# Substitutions in a minibinder against a Fictibacillus SLAP domain-containing protein

The starting design is a helical minibinder of 73 residues, aimed at a SLAP domain-containing protein from Fictibacillus.

Target sequence, possibly a single domain: MQRLMFEQKWDQTISEQDRALITNLFEQSKHEEGAPVKFTFVRSALNHKGDLLVMCLLHHFGGETLTFSEQELTYYEKGSAVAQSVFTITHTALPPHTSMPWTFIFPKQTVMKQPTLAHGELRL

Starting binder: SSEEIEEIKDELVSLFFEMMAVMQAIMDLEHEMKEKGDSSEEDIEELEELEEEFEELKEEYKELQEELEELLQ

Backbone model:
Amino acid sequence: MQRLMFEQKWDQTISEQDRALITNLFEQSKHEEGAPVKFTFVRSALNHKGDLLVMCLLHHFGGETLTFSEQELTYYEKGSAVAQSVFTITHTALPPHTSMPWTFIFPKQTVMKQPTLAHGELRL
Amino acid sequence: SSEEIEEIKDELVSLFFEMMAVMQAIMDLEHEMKEKGDSSEEDIEELEELEEEFEELKEEYKELQEELEELLQ
Repeated sequence: MQRLMFEQKWDQTISEQDRALITNLFEQSKHEEGAPVKFTFVRSALNHKGDLLVMCLLHHFGGETLTFSEQELTYYEKGSAVAQSVFTITHTALPPHTSMPWTFIFPKQTVMKQPTLAHGELRL
Repeated sequence: SSEEIEEIKDELVSLFFEMMAVMQAIMDLEHEMKEKGDSSEEDIEELEELEEEFEELKEEYKELQEELEELLQ
């Protein structure tokens, strides 16, 4: 059965209201769709430096601990690649069958096209 | 109004994820500084800027949460 986990500092910071919202999103999106890892898109934004923030639920469906290390991700809008970068989650690993909210920060220089900030998609 | 309440809830989610993105950047920078065993003036300035950004987002979140609570009374 898939579980929802909050990284330690996320867990210490999140309000009960936001925890409930993320829990509801998890319940709606927790089902495996063929790949061992899935990203459920929540939102994207640009920060003041022009970096692209992609907010998601990261789902790990595998039976072994996932260490997210030096993993290339591509962010798409309407089937078009918008940004691509390499990520390591240094603070935690995901236990088997575990989902976790996370924000992926694409540095401005890795942004290949002007984002629309509408619905998007993250892919391995 | 119902529309206003949903808009505020939406924004609170966005602010929370933005706060966490800044926190993640702080943790990454602190890790990098520890790995070097030395802190450049640029690293120190960036860390201070990120910490200020985090506090600003936190204040904005609190204000909007209070507004939501008033609307729900």

The binder's first helix makes most of the contacts. Its F16, F17 and M20 gather around target W10, while A21 lies against target L53, T103 and I105. Binder D10 and S14 engage target R43, and Q24 hydrogen-bonds to target W10 and the T103 backbone. From the second helix, Y61 hydrogen-bonds to target S15 and D18.

All structures and outcomes here are computed predictions, with no binding measured. Each variant is built from the running best and compared with it.

## M23->Y

Q: Binder M23, in the first helix, lies against target K9. What does tyrosine do here?

A: The variant ranks higher and becomes the running best. Y23 keeps the K9 contact and hydrogen-bonds to target E7. The ring probably suits lysine's hydrocarbon stem, while the hydroxyl offers a bond methionine cannot.

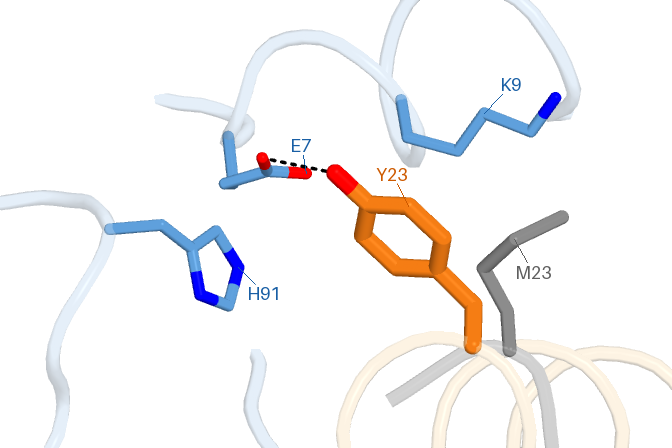
M23->Y beside target E7, K9 and H91, with the old side chain gray, the new one orange and target residues blue. In every panel, a dashed line is a polar contact in that particular model; only those that persist from model to model count as bonds in the text.

## S14->E/D28->W/L68->M

Q: Binder S14 now rests on target R43, D28 hydrogen-bonds to target T90, and second-helix L68 grazes target Q17. How does replacing them together fare?

A: It ranks far lower. W28 lies against target T88 and T90 without the hydrogen bond, and neither E14 nor M68 holds a contact. The bulky indole may shift the helix, but no substitution is isolated.

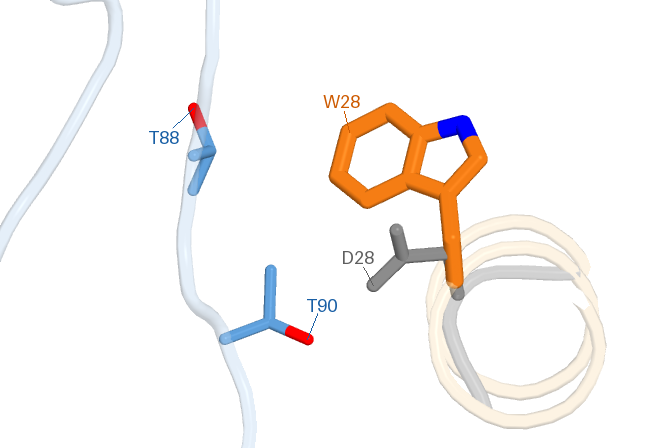
D28->W near target T88 and T90.

## E18->Q

Q: Binder E18, in the first helix, touches target L53. What follows from removing its charge?

A: The design ranks higher, and Q18 is carried forward. It now rests on target M55. A neutral amide is probably easier than a carboxylate to settle against these nonpolar strand residues.

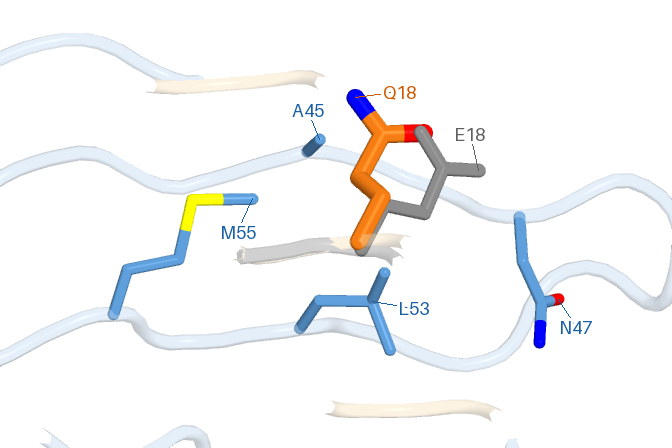
E18->Q with target A45, N47, L53 and M55.

## F17->Y

Q: Binder F17 sits among target W10, I22, V42, M55, P101 and W102, with a backbone hydrogen bond involving target T103. What does an added hydroxyl do?

A: This variant ranks far lower. Y17 touches target V42, R43 and M55, losing the tryptophans and the backbone bond. The largely hydrophobic pocket probably has little room, or no partner, for a hydroxyl.

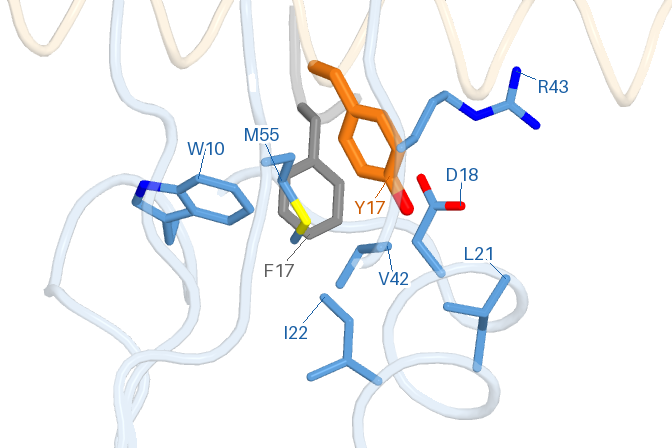
F17->Y among target W10, I22, V42, R43 and M55.

## V13->L/S14->E/Q24->N

Q: Along the binder's first helix, V13 touches target D18 and I22, and S14 touches target R43. Q24 meets target W102 and hydrogen-bonds to the T103 backbone. How does this combination compare?

A: It ranks higher, and all three substitutions join the running best. L13 reaches target D18, L21 and R43, and E14 forms a salt bridge with R43. N24 keeps glutamine's contacts and adds a hydrogen bond to target W10. Any of these could help. E14 also appeared in a variant that ranked far lower, so its surroundings seem to matter.

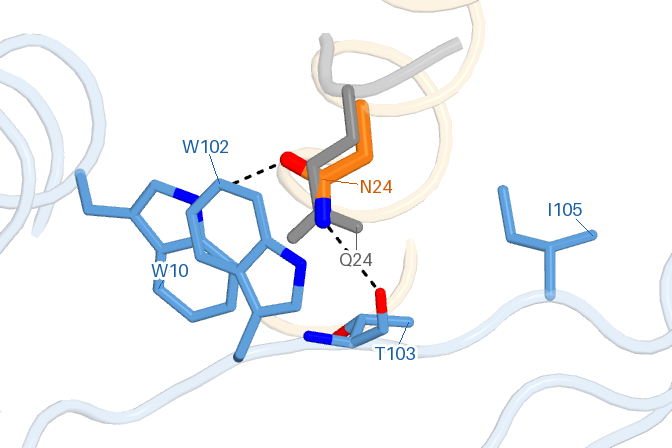
Q24->N with target W10, W102, T103 and I105.

## D10->K/L12->K/H31->L

Q: Binder D10 forms a salt bridge with target R43, L12 rests on target Q17, and H31 on target T90. What happens with two lysines and a leucine?

A: The variant ranks lower. K12 bonds to target S15 and pairs with D18, but K10 loses the salt bridge and L31 only brushes T90. A positive charge near arginine is a plausible cost, though it is not tested alone.

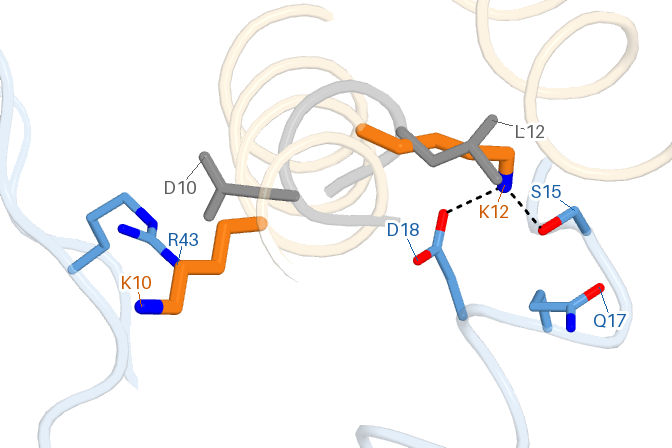
L12->K and D10->K near target S15, Q17, D18 and R43.

## S40->T

Q: Binder S40 lies in the loop and has no lasting target contact. Does threonine matter?

A: The ranking is about the same, and S40 stays. T40 also makes no steady contact, so its extra methyl group probably just meets solvent.

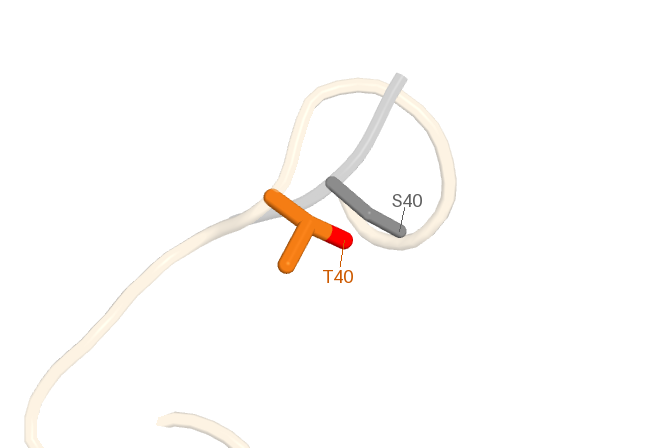
S40->T, with no target residue near enough to draw.

## N24->D/H31->M/E46->K

Q: Binder N24 bonds to target W10 and the T103 backbone, H31 touches target T90, and second-helix E46 pairs with target K49. Where does this set rank?

A: It ranks lower. D24 hydrogen-bonds to target W10 and H91, but loses the backbone bond and sits near the like-charged target E7. M31 retains T90, while K46 loses the salt bridge. Aspartate lacks asparagine's hydrogen-bond donor, which may explain part of the drop.

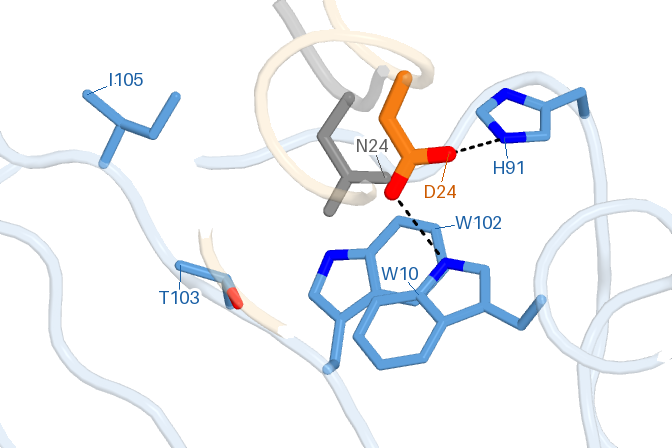
N24->D with target W10, H91, W102, T103 and I105.

## L12->Q/F16->L/A25->E

Q: Binder L12 touches target Q17, F16 lies against target W10, T13, I14 and M55, and A25 grazes target I105. What do these replacements bring?

A: Together they rank lower. Q12 moves to target D18, and L16 adds D18 but gives up T13 and M55. E25 pairs with target K49, yet also approaches the negative target D51. The missing ring or the repulsion could be responsible.

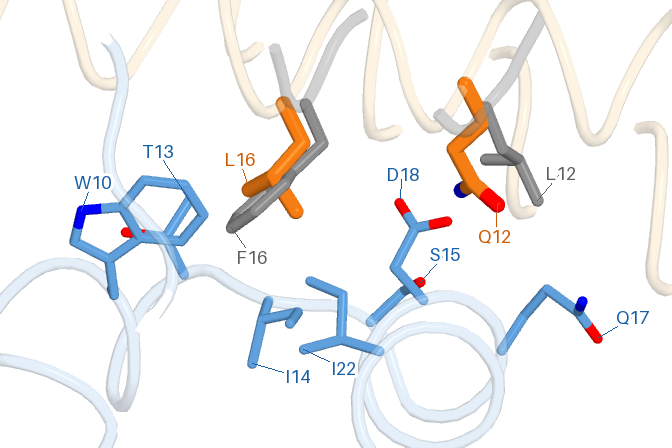
F16->L and L12->Q near target W10, T13, I14, Q17 and D18.

## L12->T/D28->Q/E46->L

Q: Binder L12 rests on target Q17, D28 now only skims target T88 and T90, and E46 pairs with target K49. What is the effect of changing all three?

A: The variant ranks about level and is not kept. T12 grazes target D18, Q28 stays as loosely engaged as aspartate, and L46 has no steady partner. The Q17 contact and K49 salt bridge appear dispensable in this combination.

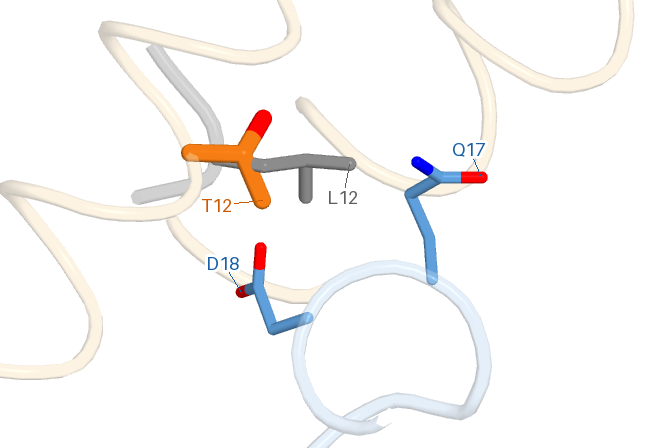
L12->T beside target Q17 and D18.

## F16->I

Q: Binder F16 spans target W10, T13, I14 and M55. How does isoleucine compare?

A: Isoleucine ranks lower. It keeps W10, T13 and I14 but trades M55 for target D18, and binder L13 loses its earlier partners. As with leucine, a smaller aliphatic side chain seems to fill this space less well than the ring.

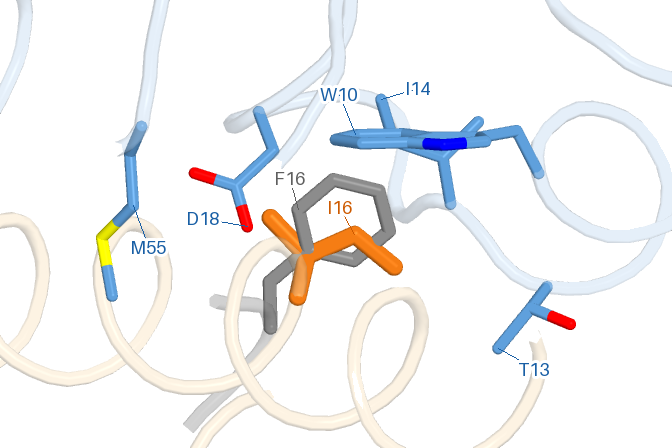
F16->I with target W10, T13, I14, D18 and M55.

## L12->F

Q: Binder L12 lies against target Q17. What comes of an aromatic side chain here?

A: The design ranks lower. F12 touches target S15 and Q17, while binder L68 loses Q17 and binder L13 exchanges packing on target D18 for a backbone hydrogen bond. The ring may crowd its neighbours at this polar edge.

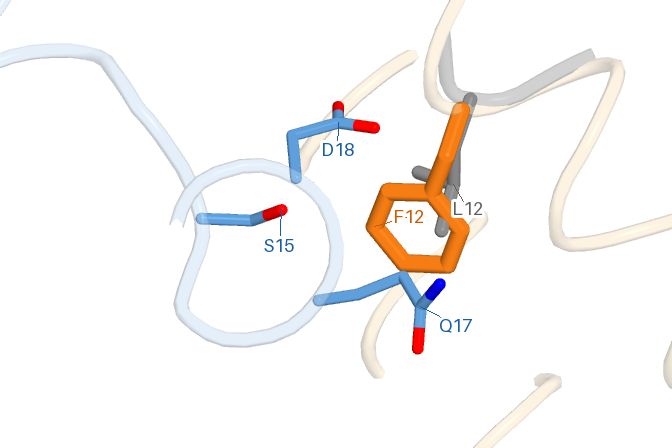
L12->F beside target S15, Q17 and D18.

## F16->Y/F17->D/N24->T

Q: Binder F16 covers target W10 and its neighbours, F17 now lies across target R43 to A45, L53 to M55 and T103, and N24 bonds to target W10 and T103. How do these polar replacements fare?

A: They rank far lower, and the model cannot place the binder reliably. With no contacts to read, a charge in F17's hydrophobic seat is a reasonable suspect, but the other substitutions may contribute.

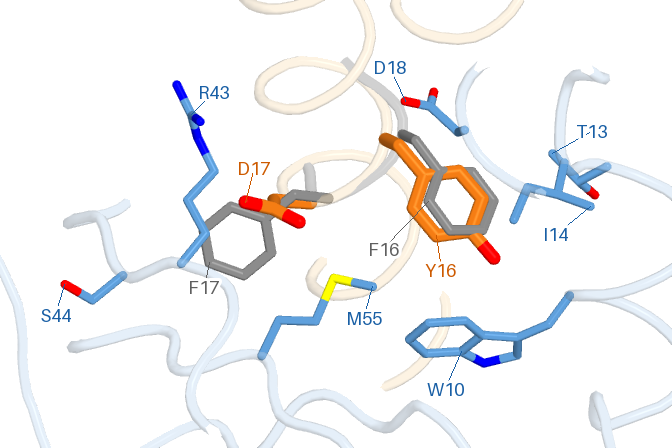
F17->D and F16->Y, laid onto the earlier design's pose, near target W10, T13, I14, R43 and M55.

## Q65->S

Q: Binder Q65, in the second helix, touches target S15. What does shortening it do?

A: The result ranks lower. S65 has no steady contact, and binder D10 loses its salt bridge to target R43. Serine is probably too short to reach, and its weaker preference for helices may also count.

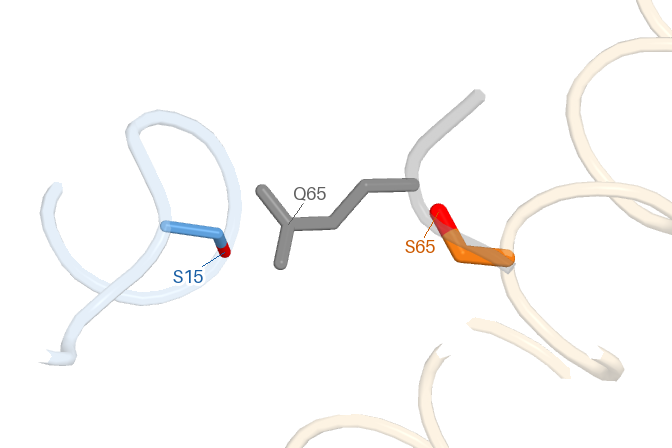
Q65->S beside target S15.

## E14->D

Q: Binder E14 lies along target R43 and forms a salt bridge with it. Does the acid's length matter?

A: The two rank about equally, and E14 stays. D14 keeps the salt bridge without the packing, suggesting that either length can serve.

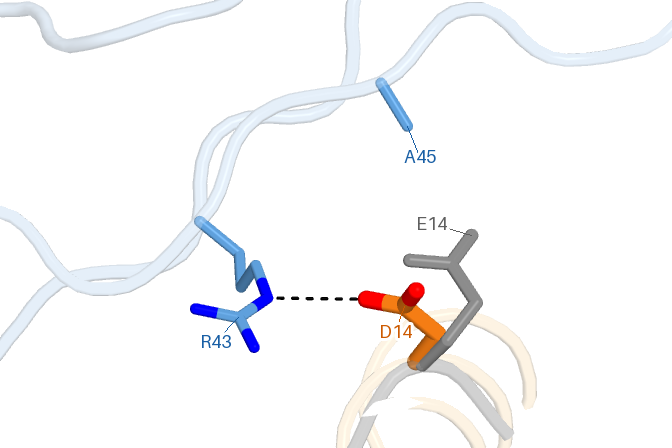
E14->D with target R43 and A45.

## L13->Q/M19->Q/M20->W

Q: Binder L13 touches target D18, L21 and R43, M19 touches target T13, and M20 fits against target K9, W10 and T13. What results from two amides and an indole?

A: The variant ranks far lower, with no dependable placement on the target. The glutamines remove hydrophobic surface and tryptophan may be too large for M20's space, but these possibilities cannot be separated.

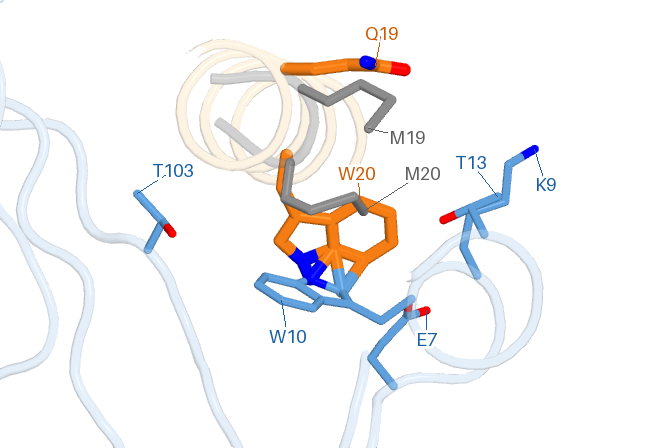
M20->W and M19->Q near target E7, K9, W10, T13 and T103.

## F54->D

Q: Binder F54 reaches from the second helix to target K9. How does an acid do beside this lysine?

A: Aspartate ranks lower. D54 makes no steady target contact, so no salt bridge replaces the lost packing. The large ring probably supplies reach, and may also support the binder's own fold.

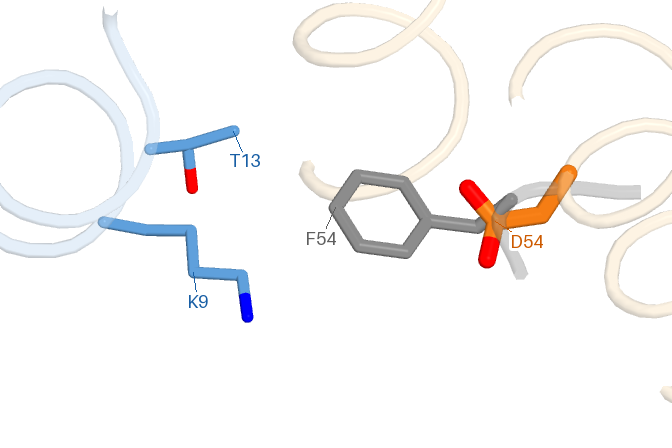
F54->D near target K9 and T13.

## E53->Q

Q: Binder E53, in the second helix, just brushes target H48. What does neutralizing it change?

A: The ranking hardly moves, and E53 is retained. Q53 brushes H48 just as lightly, so the charge seems unimportant at this margin.

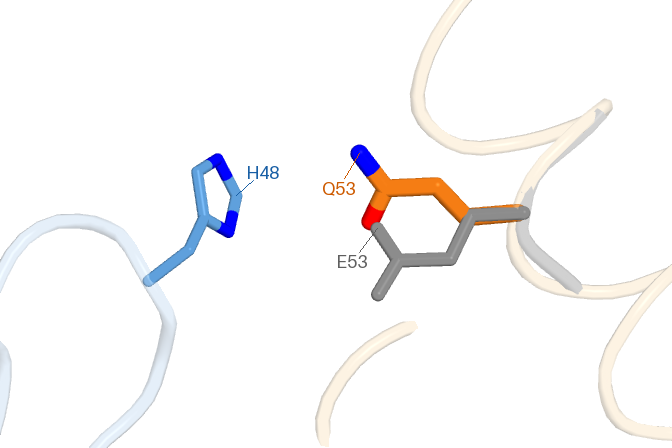
E53->Q beside target H48.

## N24->S/E46->D/F54->M

Q: Binder N24 bonds to target W10 and T103, E46 pairs with target K49, and F54 rests on target K9. How do smaller side chains compare?

A: This set ranks lower. S24 only skims target W102 and T103, D46 loses the salt bridge, and M54 grazes target W10. Binder Y23 also loses its hydrogen bonds to target E7 and H91. Shorter reach plausibly loosens the whole region, though no single substitution can be blamed.

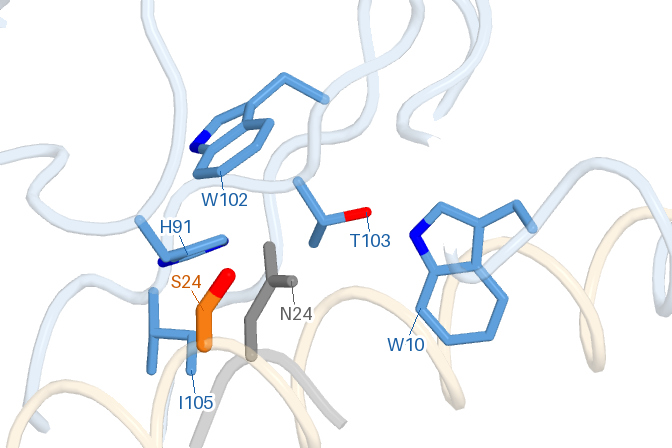
N24->S with target W10, H91, W102, T103 and I105.

## The resulting design

The best design overall carries V13->L/S14->E/E18->Q/M23->Y/Q24->N. It ranks far higher than the start, and its interface is predicted with confidence.

Final binder: SSEEIEEIKDELLELFFQMMAVYNAIMDLEHEMKEKGDSSEEDIEELEELEEEFEELKEEYKELQEELEELLQ

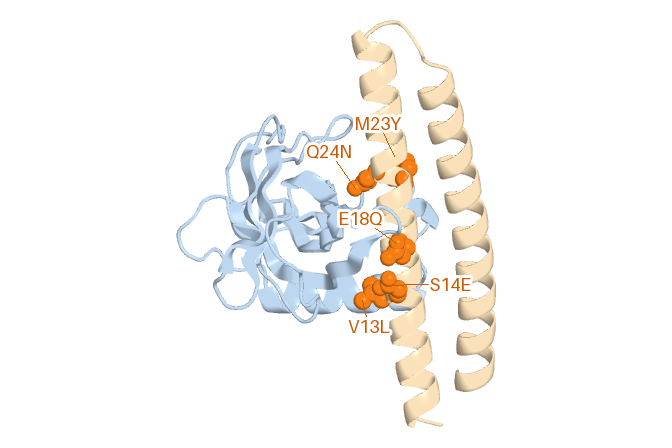
The final complex, with the target pale blue, the binder pale orange and side chains that differ from the start as orange spheres.

## What this target wants

The predictions favor a hydrophobic centre on the binder's first helix: phenylalanine at 16 beside target W10, and phenylalanine at 17 against the strands around target M55. L13 and M20 flank them, though neither is tested alone.

Around that centre, they favor tyrosine at binder position 23 for target E7 and K9, and neutral glutamine at 18. Acids at 10 and 14 pair with target R43, and an amide at 24 bonds to target W10 and the T103 backbone, although the support for these comes mostly from combined substitutions. On the second helix, F54 and Q65 are worth keeping, and Y61 bonds to target S15 and D18 but is never varied.

The changes to avoid, by these predictions, are polar groups at binder position 17, smaller aliphatic residues at 16, phenylalanine at 12, aspartate at 54 and serine at 65. Like charges near target R43, E7 or D51 are suspect. Conservative changes at binder positions 40 and 53 make little difference.